Interviewer: A phenylalanine sits among helical leucines and aspartates at this site on a bacterial ArsR family transcriptional regulator, our target.

The target sequence is: MSGTPELVHPDLGDVALTDVLFALSDPARLQIVRDLVDGPLEMAQCGATNPALPKSTKSHLMKVLREAGLIRNEPHGRQRLVSLRRDEVDAAFPGLLDSVLGPR

The starting minibinder, 89 residues long, is: GPDEPEERERVRIAHARLLFLVKLVVAYVAHQLRAAGVFKGLKKAVKKVAKKLLDLLYDRVTKGVSPKNKKKLKKARDKMLDAEVAALQ

Here is the predicted structure of the unmutated complex.
């Protein structure tokens, strides 16, 4: 078991469609979601290619995405891995991520 | 003054968020309506449903923006919506 604190991840049944849409309405947050399409990434790798960040930090962007139920941030050895909660989001909001992200 | 540079930044952020949100909402609503078998009048139905969702989200997306600039942004949002609906299929 990891010695790092675990973050709270909401049940998608407790997340409103408008919370998910709001979370995706920021270019930096949307880019993080797009970065995760092909699989989990270390926290440091997420959003590294965003050329023009607002004043918010990556930690805050991740928190908004996590609280909207879009991503999971978990300890994995000495590091933290961030992943897209694709199957759960697809079950709760069918077609949403396909509409935004397109096919792989 | 210093509020004006911060206001311009907030407006730029809100404008970018609105653009992404309109594209996202139109794509999602069109997908859902097509899956429900709506084909004739699709554009009109998408616009109606998408506008309701966008109205619900407007205050959150434009939080902190002055009332004058919220009025301007709403006109821009409506133009974005019209353009996205026109581009459907």

How are its variants judged?

Designer: Every structure and binding outcome here is computed rather than measured.

Interviewer: Consider binder leucine 57 to tyrosine, in helix 2. Does it raise, lower or preserve binding?

Designer: It lowers predicted binding sharply. Leu57 rests against target Thr18, Leu21 and Phe22, and with tyrosine no reliable complex emerges. The ring is probably too bulky for that space. The starting design remains the baseline.

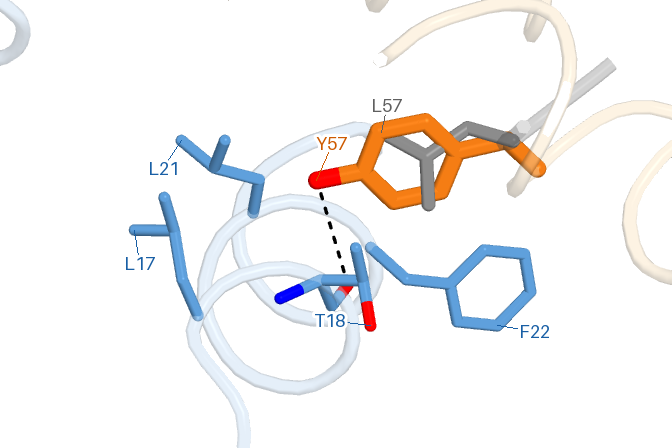
Leucine 57 to tyrosine near target Thr18, Leu21 and Phe22, with the old side chain gray, the new one orange and target residues blue. Dashes in these pictures mark polar contacts in a single prediction; the discussion ignores those that don't recur across predictions.

Interviewer: Gain, loss or no change from glutamate 9 to serine, isoleucine 13 to arginine, phenylalanine 20 to tyrosine and tyrosine 28 to asparagine, all in helix 1?

Designer: A large predicted loss, with no dependable placement. Binder positions 9 and 13 have no consistent contacts in the baseline, whereas Phe20 meets target Leu30, and Tyr28 meets target Leu17 and Leu96. Disturbing that packing may matter, but no substitution is isolated.

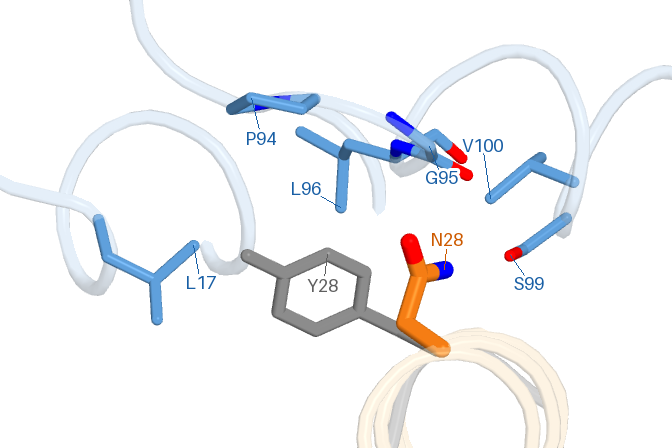
Tyrosine 28 to asparagine, overlaid on the baseline pose, near target Leu17, Gly95 and Leu96.

Interviewer: Does arginine 60 to leucine, in helix 2, compromise recognition of the target?

Designer: No, predicted recognition is about the same. Leucine keeps the contact with target Phe22 but gives up a salt bridge to target Asp19, and binder Arg17 and Leu57 lose some packing. The contacts don't explain why this costs so little. The baseline keeps Arg60.

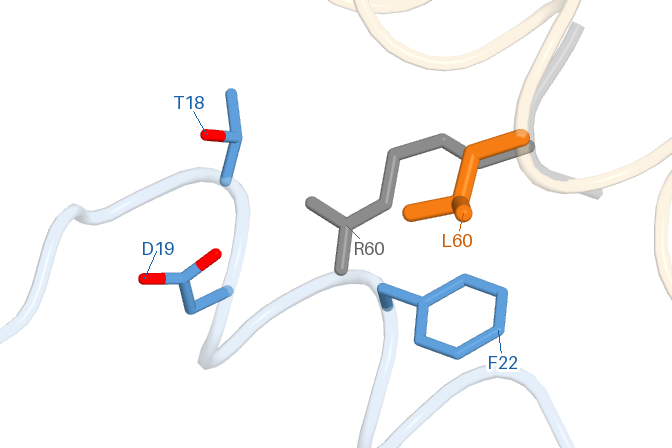
Arginine 60 to leucine beside target Thr18, Asp19 and Phe22.

Interviewer: Take arginine 17 to glutamate, in helix 1. Is binding raised, lowered or preserved?

Designer: Raised, in the prediction. The local chemistry doesn't explain it, since a salt bridge to target Asp26 gives way to two neighbouring negative charges. Shifts elsewhere may compensate: binder Phe20 gains target Ser25, and binder His31 gains target Gly95 and Ser99, although binder Val25 leaves target Leu21. Glu17 enters the baseline.

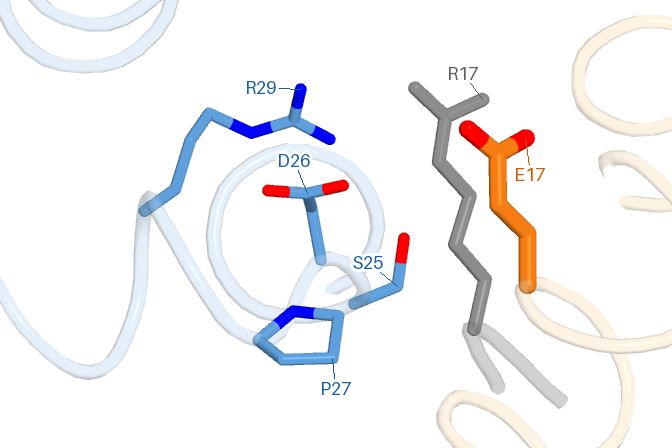
Arginine 17 to glutamate beside target Ser25, Asp26 and Arg29.

Interviewer: Gain, loss or no change from leucine 24 to methionine, in helix 1, with arginine 60 to phenylalanine?

Designer: A large computed loss. Binder Met24 still touches target Leu24 and Val100 but trades target Leu21 for Ser25. Phe60 lies against target Phe22 and cannot pair with Asp19 as arginine does. Either substitution could be responsible, and neither is kept.

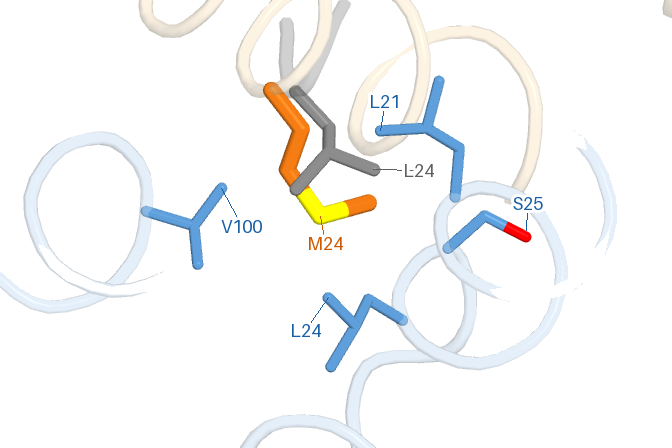
Leucine 24 to methionine among target Leu21, Leu24, Ser25 and Val100.

Interviewer: Is recognition compromised by glutamate 17 to histidine, leucine 24 to methionine, tyrosine 28 to leucine and leucine 57 to phenylalanine?

Designer: Yes, severely in the prediction, which finds no convincing complex. The binder gives up the Tyr28 ring that spans target Leu17, Gly95, Leu96 and Ser99, and again carries a ring at 57. Both are plausible causes, though this trial cannot separate the four substitutions.

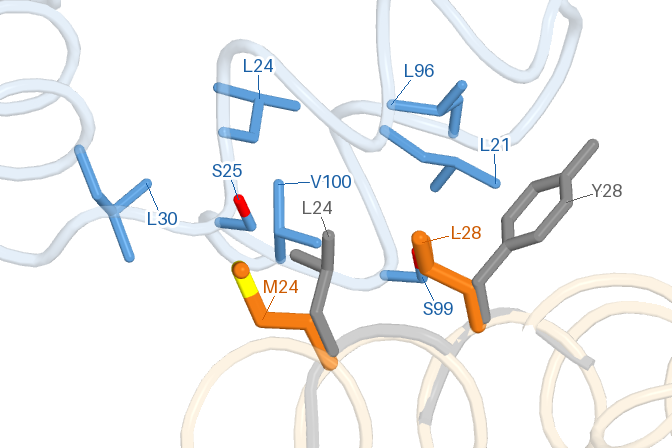
Tyrosine 28 to leucine and leucine 24 to methionine, overlaid on the baseline pose, near target Leu21, Leu96 and Val100.

Interviewer: Consider leucine 24 to isoleucine with leucine 53 to alanine. Does binding rise, fall or hold?

Designer: It is predicted to fall. Binder Ile24 keeps target Val100 but loses target Leu21 and Leu24. In helix 2, Leu53 only grazes target Leu17, Thr18 and Leu21, and the shorter alanine makes no lasting contact. Binder Gln32 also loses its hydrogen bond to the backbone of target Pro94. The baseline stands.

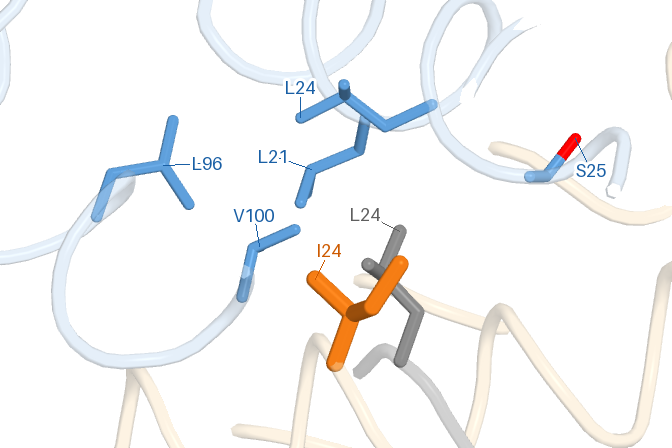
Leucine 24 to isoleucine among target Leu21, Leu24 and Val100.

Interviewer: Gain, loss or no change from arginine 60 to leucine, now on the Glu17 baseline?

Designer: A predicted loss. Leucine again keeps target Phe22 and forfeits the bridge to Asp19, while binder His31 slips off target Ser99. The same substitution is neutral in the starting design, so the value of Arg60 seems to depend on the rest of the interface. Arginine stays.

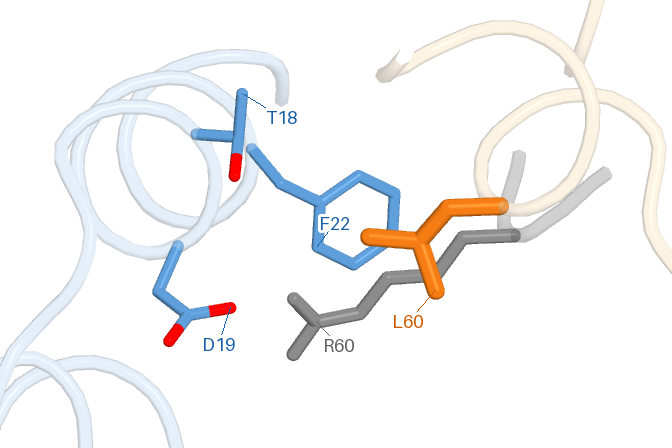
Arginine 60 to leucine near target Thr18, Asp19 and Phe22.

Interviewer: Do leucine 21 to aspartate and leucine 24 to tyrosine, both in helix 1, compromise recognition?

Designer: Yes, modelled recognition suffers greatly, and the binder's placement becomes uncertain. In the baseline, both leucines press against the target's Leu21. Burying a charge there is likely to be costly, and tyrosine may crowd the neighbouring space.

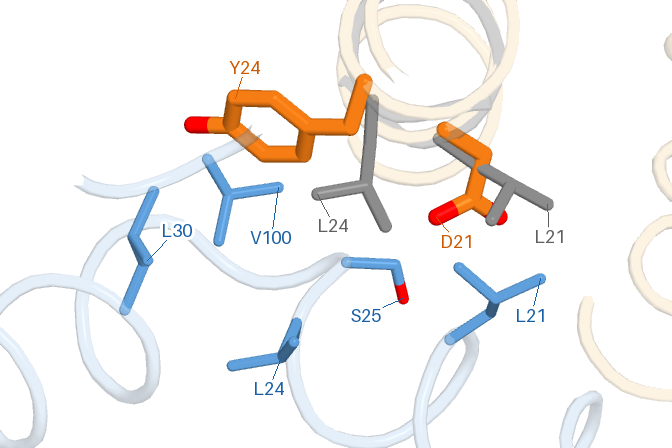
Leucine 24 to tyrosine and leucine 21 to aspartate, overlaid on the baseline pose, near target Leu21, Ser25 and Val100.

Interviewer: What happens to binding with leucine 21 to lysine, leucine 24 to alanine, leucine 53 to glutamine and arginine 60 to isoleucine?

Designer: Predicted binding drops steeply, with no trustworthy arrangement. The binder leucines around target Leu21 become charged, tiny or polar, and target Asp19 loses its partner. Stripping that hydrophobic cover is a likely cause. The baseline is unchanged.

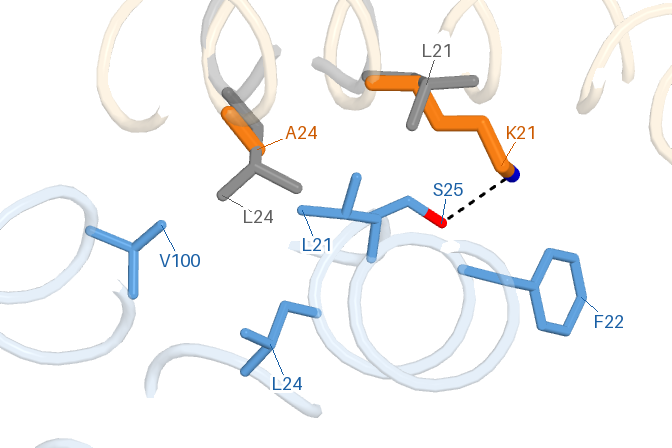
Leucine 21 to lysine and leucine 24 to alanine near target Leu21, Ser25 and Val100.

Interviewer: Gain, loss or no change from histidine 31 to arginine, in helix 1, with leucine 53 to isoleucine?

Designer: A predicted gain, and both are carried forward. Arg31 keeps target Gly95 but not Ser99, while Ile53 brushes the target as lightly as leucine does. Nearby packing rearranges, with binder Phe20 reaching target Leu24 and binder Leu24 reaching target Leu96. Other contacts disappear, so no clear cause stands out.

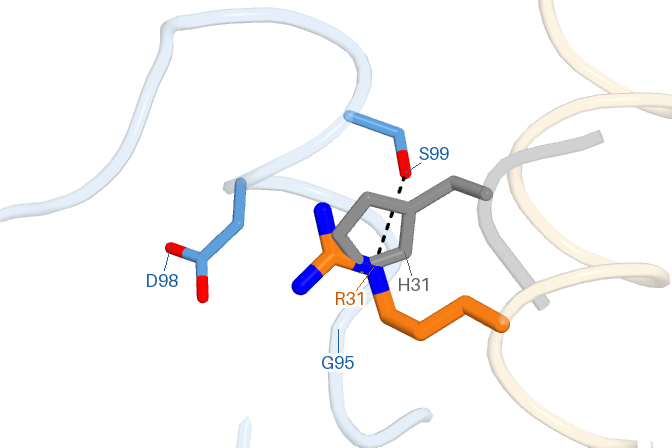
Histidine 31 to arginine beside target Gly95, Asp98 and Ser99.

Interviewer: Does leucine 57 to isoleucine, with arginine 60 to leucine, compromise recognition?

Designer: Yes, heavily, by the prediction. Ile57 retains target Thr18, Leu21 and Phe22, but the bridge to target Asp19 goes, and binder Leu56 parts from target Thr18. Those losses may contribute, without fully explaining so large a drop. Neither substitution is kept.

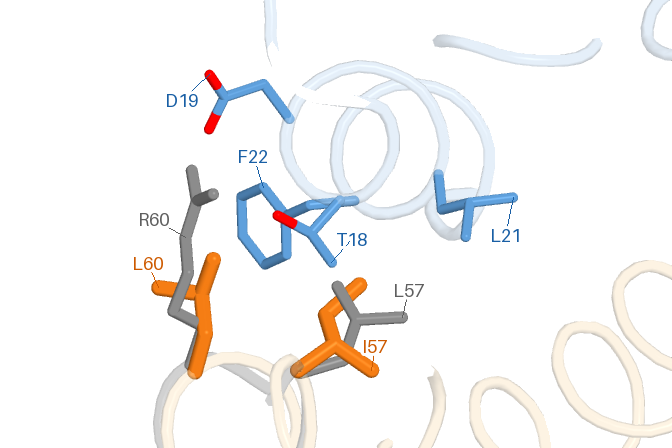
Leucine 57 to isoleucine and arginine 60 to leucine beside target Thr18, Asp19, Leu21 and Phe22.

Interviewer: Consider glutamate 17 to methionine, phenylalanine 20 to isoleucine, leucine 24 to serine and arginine 60 to threonine. Do they raise, lower or preserve binding?

Designer: They roughly preserve predicted binding. Met17 removes the negative charge beside target Asp26 and reaches Phe22, while Ile20 trades target Leu24 for Pro27. However, Ser24 only skims target Val100, and Thr60 lacks the salt bridge. Gains and losses may cancel, and the baseline stands.

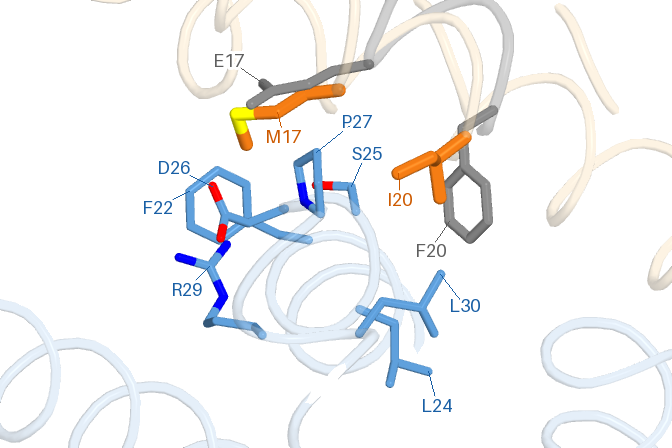
Phenylalanine 20 to isoleucine and glutamate 17 to methionine near target Phe22, Ser25, Pro27 and Leu30.

Interviewer: Gain, loss or no change from glutamate 17 to arginine, phenylalanine 20 to threonine, leucine 24 to valine and isoleucine 53 to leucine?

Designer: A computed gain, so all four join the baseline. Arg17 bridges to target Asp26 again, despite the target's nearby Arg29. Thr20 holds target Ser25 and Leu30, Val24 keeps only target Val100, and Leu53 settles against target Leu21. Binder Ala16 now meets target Pro27, and Arg31 pairs with target Asp98. Smaller side chains at 20 and 24 may let helix 1 seat better, but the credit belongs to the set.

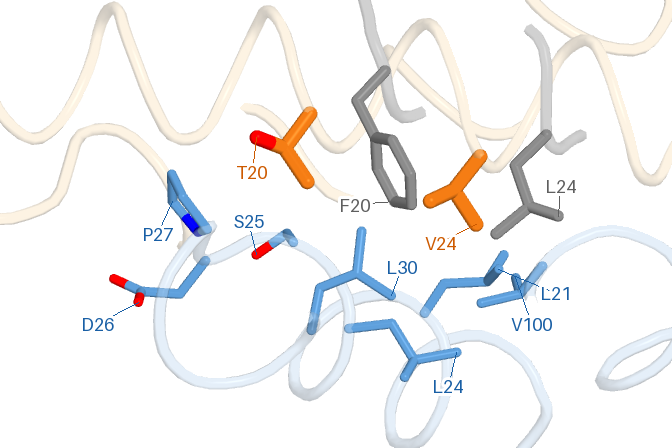
Leucine 24 to valine and phenylalanine 20 to threonine near target Ser25, Leu30 and Val100.

Interviewer: Does recognition suffer with arginine 17 to tyrosine, arginine 31 to lysine, leucine 57 to alanine and arginine 60 to tyrosine?

Designer: Yes, it is predicted to be far poorer. The salt bridges to target Asp19, Asp26 and Asp98 all vanish, although Tyr17 hydrogen-bonds to Asp26. Ala57 also falls short of the patch that leucine fills. Lost charge pairing and lost packing could both matter, and nothing is carried forward.

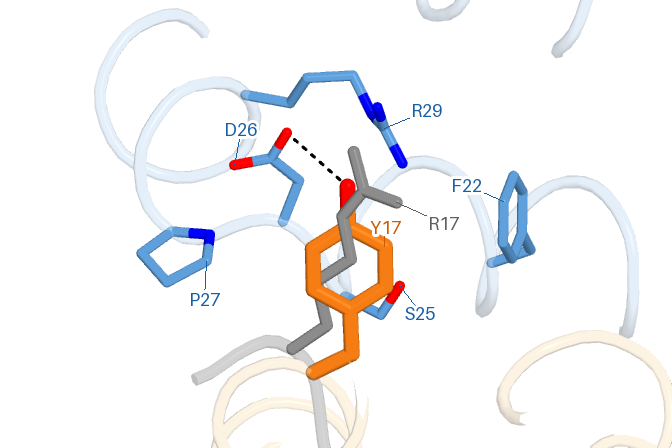
Arginine 17 to tyrosine beside target Phe22, Ser25, Asp26 and Pro27.

Interviewer: Take threonine 20 to valine with leucine 57 to isoleucine. Does binding rise, fall or hold?

Designer: It is expected to hold. Val20 keeps target Ser25 and exchanges target Leu30 for Pro27, while Ile57 touches the same residues as leucine. Both roughly conserve size, which may help, although isoleucine fares much worse in the earlier pairing with Leu60. The baseline stays.

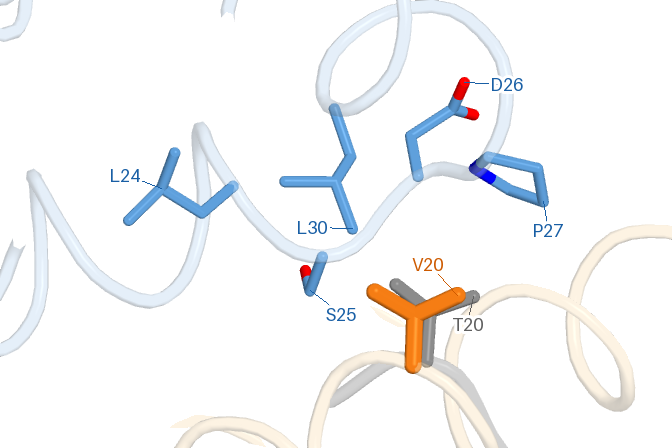
Threonine 20 to valine near target Ser25, Pro27 and Leu30.

Interviewer: Gain, loss or no change from arginine 31 to histidine?

Designer: Essentially no predicted change. His31 keeps target Gly95 and swaps the Asp98 salt bridge for contact with target Ser99, which binder Ala27 also reaches. That bridge therefore looks replaceable, though the baseline retains Arg31.

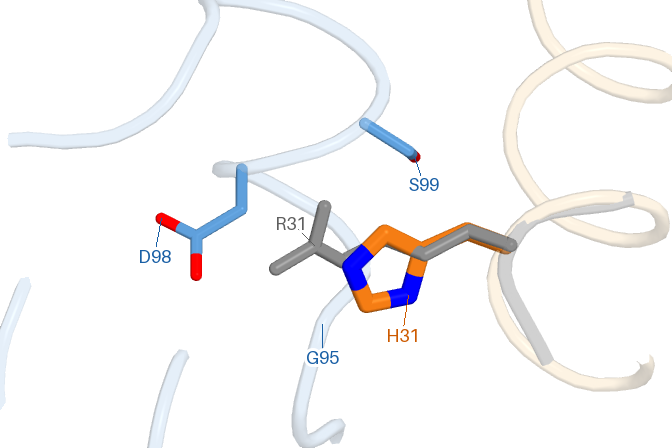
Arginine 31 to histidine beside target Gly95, Asp98 and Ser99.

Interviewer: Does leucine 57 to asparagine compromise recognition?

Designer: No, modelled recognition is about the same. Asn57 loses target Leu21, but stays against target Phe22 and hydrogen-bonds to the backbone of target Thr18. It is close to leucine in size, and the new bond may offset the lost packing. Leu57 remains.

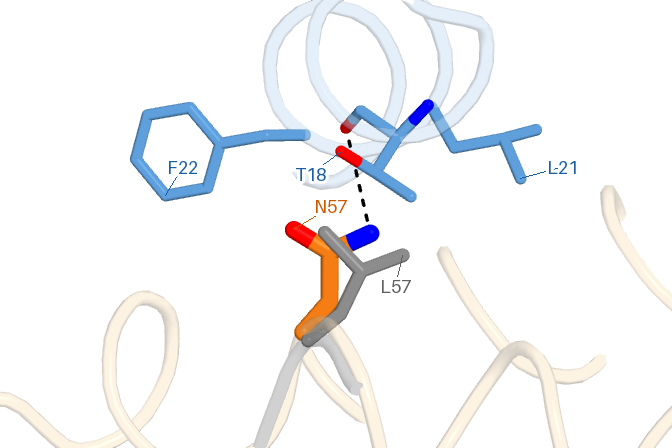
Leucine 57 to asparagine beside target Thr18, Leu21 and Phe22.

Interviewer: Which design comes out best overall?

Designer: The one that differs from the start by Thr20, Val24 and Arg31. Its predicted binding is far better than the starting design's, and its interface is modelled with confidence.

Its sequence is: GPDEPEERERVRIAHARLLTLVKVVVAYVARQLRAAGVFKGLKKAVKKVAKKLLDLLYDRVTKGVSPKNKKKLKKARDKMLDAEVAALQ

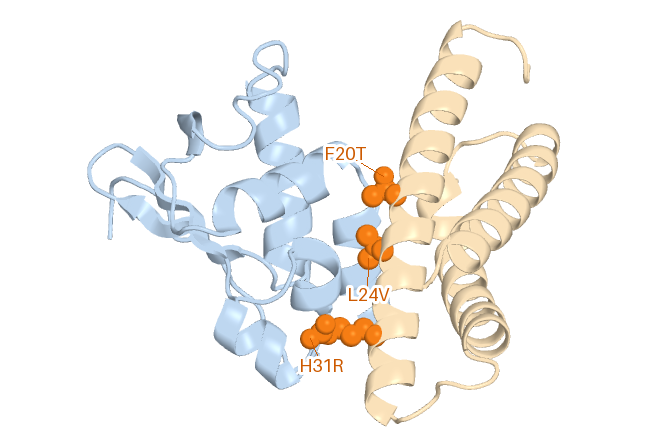
The whole final complex, with the target pale blue, the binder pale orange and side chains that differ from the start as orange spheres.

Interviewer: So what does this target want from a binder?

Designer: The predictions favor a hydrophobic centre. Binder Leu21, Val25, Leu53 and Leu57 surround target Leu21, binder Leu57, Arg60 and Val61 cover target Phe22, and binder Tyr28 lies across target Leu17 and Leu96. Position 57 seems to need roughly leucine's size, with asparagine tolerated. Compact threonine at 20 and valine at 24 do well, though only tested alongside other substitutions.

Around that centre, binder arginines 17, 31 and 60 pair with target Asp26, Asp98 and Asp19, respectively. Their predicted value depends on context: glutamate beats arginine at 17 in the starting design, histidine serves equally at 31, and replacing Arg60 is often costly but sometimes neutral. The predictions argue against an aromatic ring at 57 and, less firmly because those substitutions come in groups, against a charge at 21, methionine or tyrosine at 24, and giving up Tyr28.